# Substitutions in a minibinder against a sponge TNFAIP8-like protein

The surface our binder covers is a mostly helical face, with hydrophobic patches bordered by charged side chains and a short loop. It belongs to a tumor necrosis factor alpha-induced protein 8-like protein from Demospongiae, possibly a single domain of it. All structures and outcomes here are model predictions, and experiments might disagree.

Here is the target: MASSGFSSHNLSLRVQKKVLGKLSNKTLAKSFVDDELSQLLDTLHLILSKEFESSDVRSEKIVKNLIKIIVKLGILYKNNQFNDEELQLGIQLRKKLRNAALTIISFYEVDFSYDPVYLISLVSEINELLHKIVERHLTQKSHARINSFTDVFQNKELLDKVFLPDGDYHSHLATISKAFDKVVESEW

And here is the starting binder: MSLDKKLLEKIISEIDEEMEELFDEALGDPNIDPDSLSFLDFLFKQFRKVVKKLLRAIRSGGGGSPKRLKKLFRLFLFLEGQFKRLVRQYRRR

The binder faces the target with its second and third helices and ends at residue 93, so higher numbers always belong to the target. Each trial alters the best binder so far, which we call the template.

## Trial 1: Positions 46 and 75

We begin with p.Gln46Lys/p.Leu75Asp. Gln46 hydrogen-bonds to target Ser106, while Leu75 rests against Glu109 and Val110.

With these substitutions, the template is predicted to be outperformed, and we keep both. The binder shifts: Lys46 forms a salt bridge with Asp115, and Asp75 hydrogen-bonds to the backbone of Asp111. These polar contacts may outweigh the repulsion between Asp75 and Asp111.

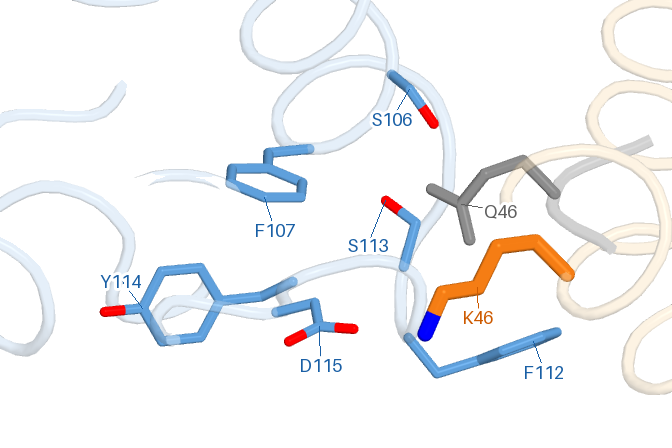
Here is p.Gln46Lys near target Ser106, Ser113 and Asp115, with the old side chain gray, the new one orange and target residues blue. In every panel, a dashed line is a polar contact in that particular model; the text follows the consensus of the predictions, so the two can differ.

## Trial 2: Positions 8, 39 and 78

Next comes p.Leu8Met/p.Phe39Tyr/p.Phe78Trp. Leu8 has no stable target contact, Phe39 lies against Asn99, Leu102, Thr103 and Tyr118, and Phe78 covers Glu109 and Val110.

The model expects binding to rise sharply, making this our template. Tyr39 adds hydrogen bonds to Ser106 and the Leu102 backbone, and Trp78 extends to Ser106. The added hydroxyl and larger ring probably matter more than Met8, which stays off the interface.

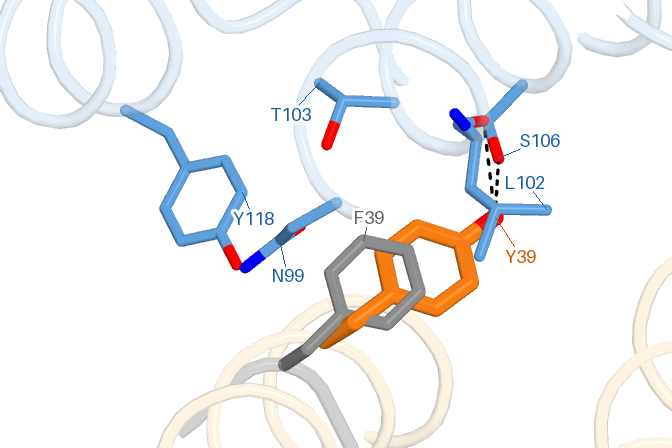
We see p.Phe39Tyr among target Asn99, Leu102, Thr103, Ser106 and Tyr118.

## Trial 3: Positions 46 and 78

The change is p.Lys46Gln/p.Trp78Phe. Lys46 pairs with target Asp115, and Trp78 spans Ser106, Glu109 and Val110.

The predicted hold is looser, so the template stays. Gln46 cannot form the salt bridge, and Phe78 falls short of Ser106. Either loss could be responsible.

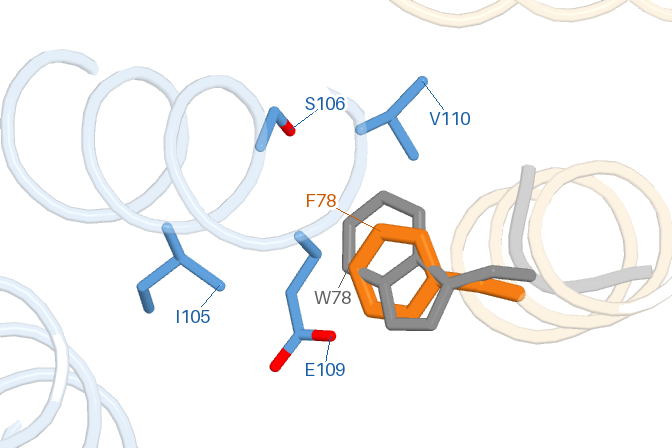
This is p.Trp78Phe beside target Ile105, Ser106, Glu109 and Val110.

## Trial 4: Positions 36, 43 and 45

Consider p.Ser36Asp/p.Leu43Tyr/p.Lys45Arg. Leu43 grazes target Ser106, and the other two make no lasting contact.

If these go in, the template remains by far the better predicted binder. Asp36 pairs with Lys95 and Tyr43 hydrogen-bonds to the Leu102 backbone, but the binder's Asp35 leaves Lys95 and Lys96. The contacts do not readily explain so large a drop.

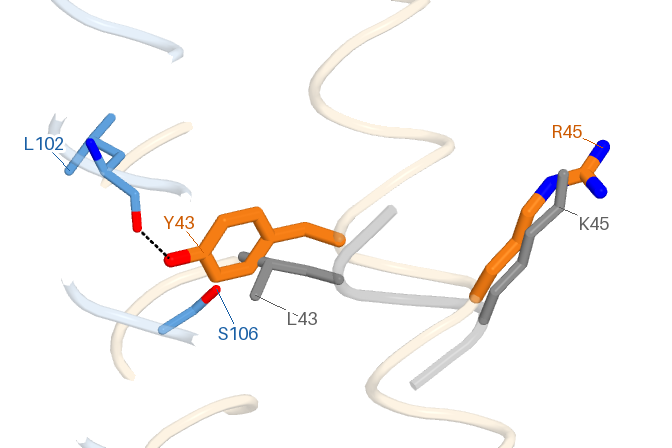
We see p.Leu43Tyr/p.Lys45Arg with target Leu102 and Ser106.

## Trial 5: Positions 49, 82 and 93

Now take p.Lys49Glu/p.Gln82Glu/p.Arg93Lys. Lys49 leans on target Phe112, Gln82 brushes Leu102, and Arg93 has no steady partner.

The model expects binding to hold about level, and we retain the template. Glu49 still meets Phe112, suggesting that this contact tolerates either charge.

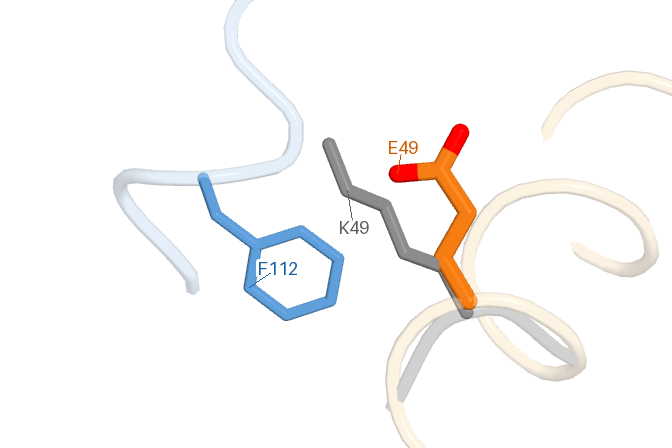
Here p.Lys49Glu sits beside target Phe112.

## Trial 6: Positions 42, 46 and 47

Our change is p.Phe42Trp/p.Lys46Gln/p.Phe47Ile. Phe42 nestles against target Phe107, Ser113 and Tyr118, Lys46 pairs with Asp115, and Phe47 makes no steady contact.

The computed grip loosens, and the template stands. Trp42 adds contact with Ser106 and a hydrogen bond to Asp115, but Gln46 gives up the salt bridge. That loss, shared with trial 3, is a plausible cause.

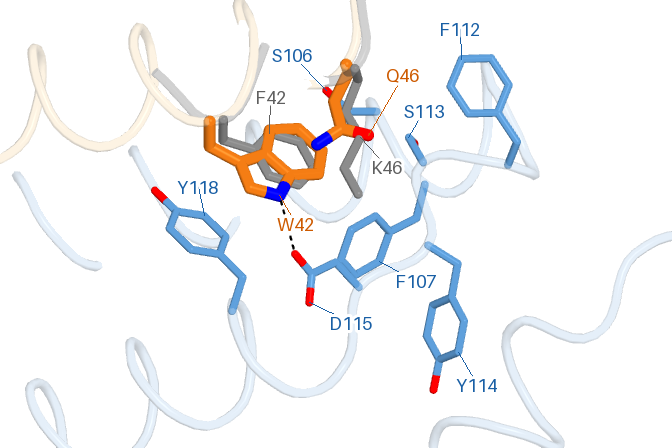
This shows p.Phe42Trp/p.Lys46Gln near target Phe107, Ser113, Asp115 and Tyr118.

## Trial 7: Positions 53, 75 and 79

We turn to p.Lys53Gln/p.Asp75Glu/p.Leu79Tyr. Lys53 skims target Phe112, Asp75 touches Val110 and Phe112, and Leu79 meets Val110.

The template is predicted to bind far better than this variant, which the model cannot place reliably. Larger side chains at 75 and 79 may crowd the target's loop.

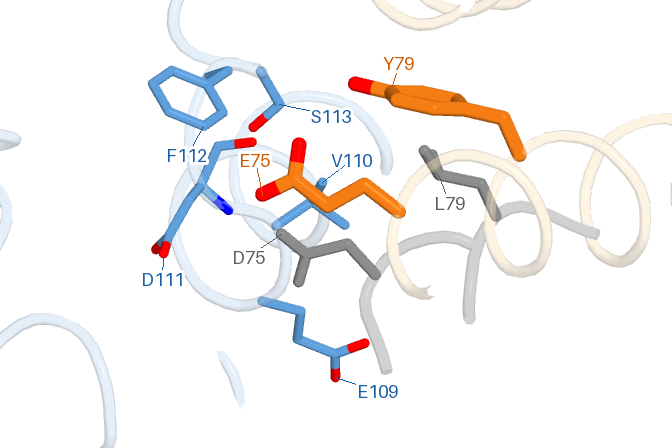
Here is p.Asp75Glu/p.Leu79Tyr by the target segment from Glu109 to Ser113.

## Trial 8: Positions 39 and 90

Next is p.Tyr39Val/p.Tyr90Val. Tyr39 hydrogen-bonds to target Leu102, Ser106 and Tyr118, whereas Tyr90 only brushes Leu102.

The model expects binding to fall steeply, so we keep the template. The pose shifts, Val39 reaches only Asn99, and Val90 grazes Trp188. Valine may be too short to fill the site at 39.

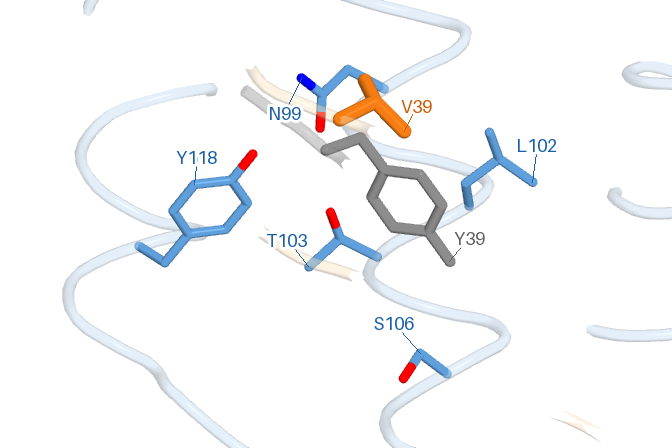
We see p.Tyr39Val facing target Asn99, Leu102, Thr103, Ser106 and Tyr118.

## Trial 9: Positions 49, 56 and 86

The change is p.Lys49Glu/p.Arg56Lys/p.Leu86Ile. Lys49 rests on target Phe112, Arg56 has no regular partner, and Leu86 lightly touches Arg98 and Leu102.

The predicted hold is tighter, and this becomes the template. Ile86 settles against Leu102, and the binder's Arg85 gains a salt bridge with Asp181. Since Glu49 also appeared in an unchanged outcome, the branched Ile86 is a plausible contributor, though it is not tested alone.

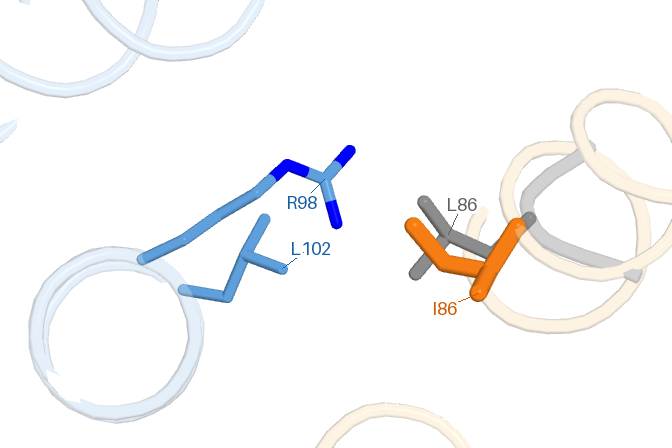
This is p.Leu86Ile beside target Arg98 and Leu102.

## Trial 10: Positions 39 and 53

Consider p.Tyr39Ile/p.Lys53Tyr. Tyr39 hydrogen-bonds to target Leu102, Ser106 and Tyr118, and Lys53 skims Phe112.

With this pair, the template is roughly matched in predicted binding and stays in place. Ile39 lies against Asn99, Leu102 and Tyr118, while Tyr53 meets Phe112. Hydrophobic packing may make up for the lost hydrogen bonds.

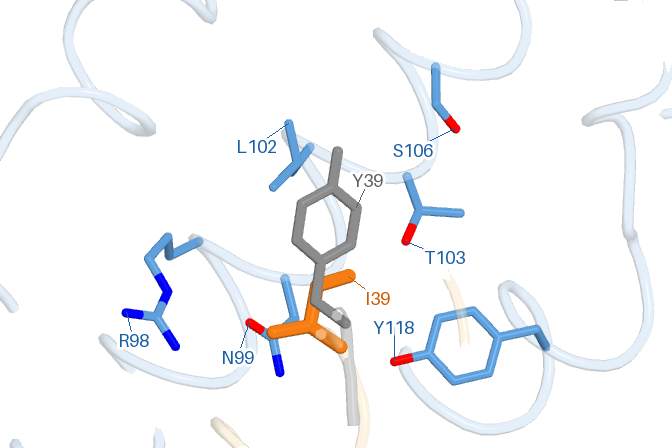
Here p.Tyr39Ile sits among target Asn99, Leu102, Ser106 and Tyr118.

## Trial 11: Positions 43, 53 and 85

Now take p.Leu43Tyr/p.Lys53Tyr/p.Arg85Lys. Leu43 grazes target Ser106, Lys53 grazes Phe112, and Arg85 bridges Asp181 and Glu185.

The model expects a large fall in binding, leaving the template unchanged. Tyr43 presses on Ser106, Tyr53 finds no stable partner, and Lys85 keeps only Glu185. Arginine's broader charged group may suit these acids better, and Tyr43, as in trial 4, may disturb its neighbors.

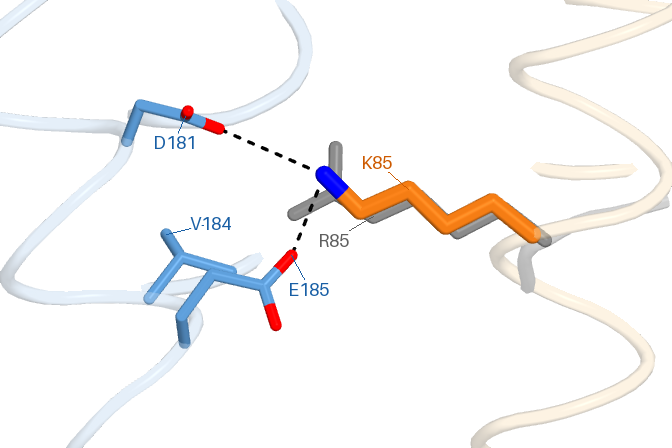
We see p.Arg85Lys near target Asp181, Val184 and Glu185.

## Trial 12: Positions 39, 78 and 79

Our change is p.Tyr39Trp/p.Trp78Asn/p.Leu79Ser. Tyr39 bonds to target Leu102, Ser106 and Tyr118, Trp78 covers Ile105, Ser106, Glu109 and Val110, and Leu79 meets Val110 and Phe112.

The predicted hold is much looser, and the template stays. No dependable pose emerges. Small polar residues at 78 and 79 probably strip away hydrophobic packing, and Trp39 may be too bulky.

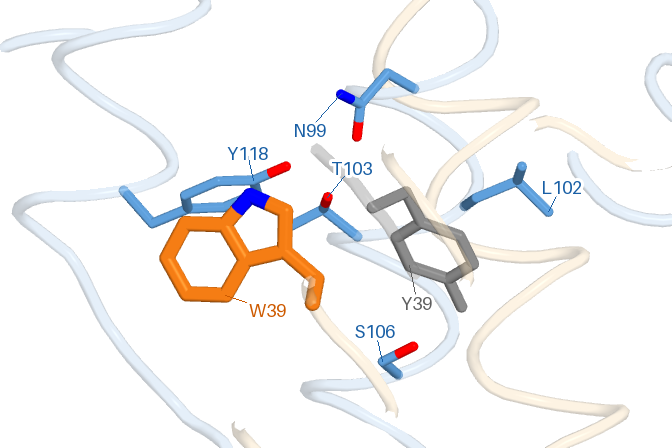
Overlaid on the template's pose, p.Tyr39Trp appears by target Leu102, Ser106 and Tyr118.

## Trial 13: Positions 39, 46 and 75

We move to p.Tyr39Gln/p.Lys46Tyr/p.Asp75Tyr. Tyr39 lies on target Leu102, Lys46 pairs with Asp115, and Asp75 touches Val110 and Phe112.

If we make these substitutions, the template remains much the stronger predicted binder. The variant's placement is uncertain, but losing the ring at 39, losing the charge at 46 and adding bulk at 75 could each contribute.

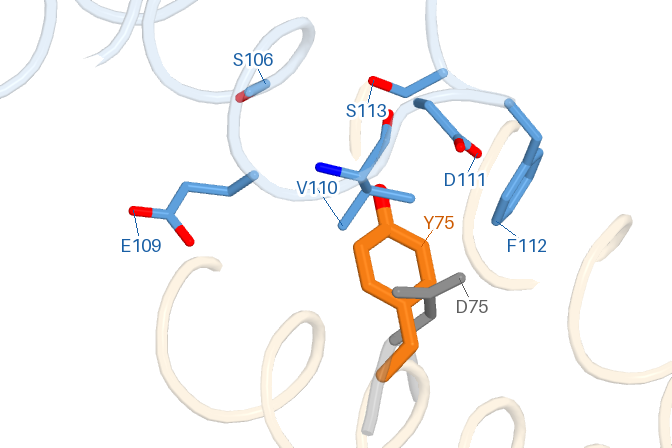
Here p.Asp75Tyr is laid onto the template's pose near target Val110, Asp111 and Phe112.

## Trial 14: Positions 38, 39 and 78

Next comes p.Ser38Thr/p.Tyr39Asn/p.Trp78Tyr. Ser38 and Tyr39 both hydrogen-bond to target Tyr118, and Trp78 reaches from Ile105 to Val110.

The model expects binding to drop heavily, so the template stands. With no trustworthy pose, we can only infer that Asn39 and Tyr78 cover too little of the target.

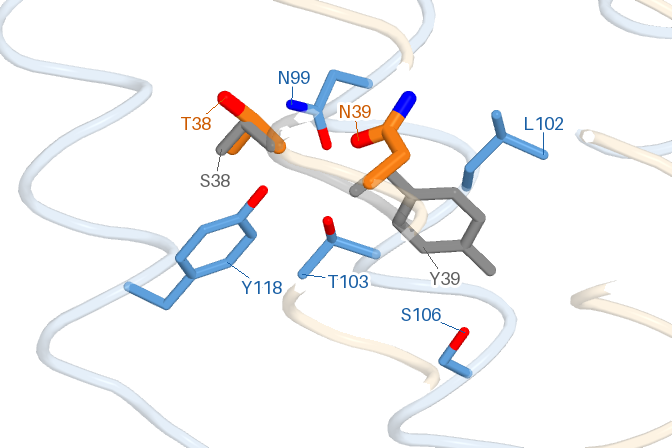
On the template's pose, we see p.Tyr39Asn/p.Ser38Thr near target Leu102, Ser106 and Tyr118.

## Trial 15: Positions 33, 35 and 38

The change is p.Asp33Ser/p.Asp35Lys/p.Ser38Ala. Asp33 touches target Lys95, Asp35 forms a salt bridge with Lys96, and Ser38 hydrogen-bonds to Tyr118.

The computed grip is far looser, and we keep the template. The model settles on no clear arrangement. Lys35 would bring positive charge to the target's lysines, and Ala38 has no hydroxyl to offer Tyr118.

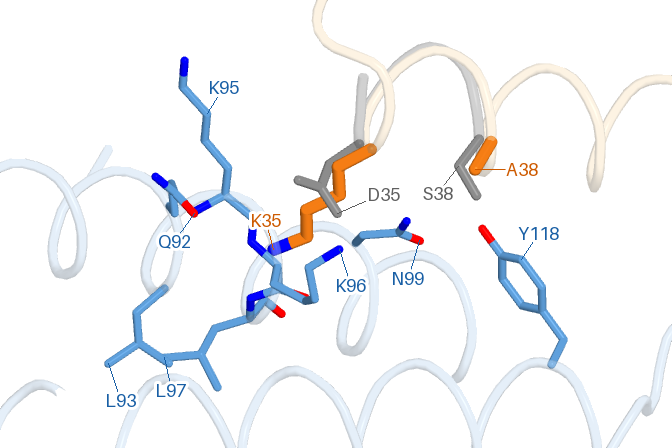
Superimposed on the template's pose, p.Asp35Lys/p.Ser38Ala appears near target Lys95, Lys96, Asn99 and Tyr118.

## Trial 16: Positions 42, 75 and 92

Consider p.Phe42Ser/p.Asp75Ile/p.Arg92Glu. Phe42 sits against target Phe107, Ser113 and Tyr118, Asp75 meets Val110 and Phe112, and Arg92 has no steady contact.

The template is predicted to outperform this variant by a wide margin. The pose is again unreliable. Ser42 likely leaves an aromatic patch uncovered, though Ile75 may also fit poorly.

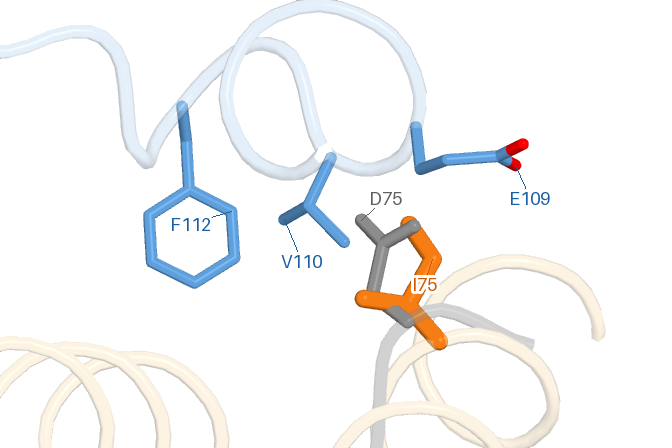
This is p.Asp75Ile placed on the template's pose beside target Glu109, Val110 and Phe112.

## What this target wants

The best design comes from trial 9 and carries the substitutions of trials 1, 2 and 9. It is predicted to bind far better than the starting binder, with a confidently modelled interface.

Its sequence is: MSLDKKLMEKIISEIDEEMEELFDEALGDPNIDPDSLSYLDFLFKKFREVVKKLLKAIRSGGGGSPKRLKKLFRDFLWLEGQFKRIVRQYRRR

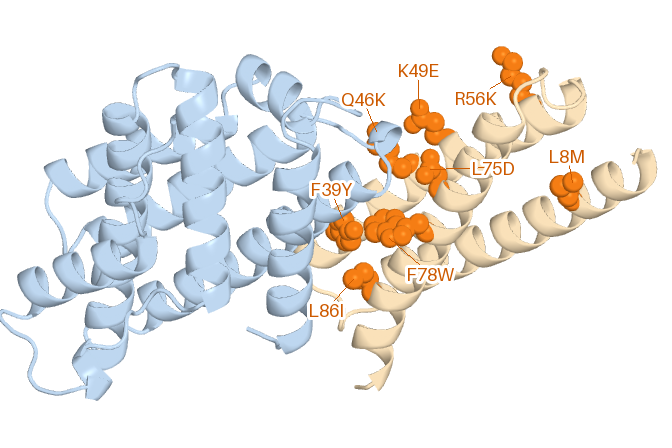
The whole complex shows the target in pale blue and the binder in pale orange, with side chains that differ from the start as orange spheres.

Because substitutions came in groups, our conclusions about single positions are inferences. The predictions favor an aromatic center on the binder: Tyr39 at target Leu102 and Ser106, Phe42 at Phe107 and Tyr118, and Trp78 across Ile105 to Val110. Isoleucine at 39 roughly keeps pace when accompanied by Tyr53. Leu79 and Ile86 add aliphatic packing, and the compact Asp75 fits beside the target's loop.

Around that center, the predictions favor complementary partners: Asp35 for target Lys96, Ser38 for Tyr118, Lys46 for Asp115, and Arg85 for Asp181 and Glu185. They weigh against small or polar aliphatic replacements for the central rings, tyrosine at 43, extra bulk at 75, a positive charge at 35, and losing the positive charge at 46.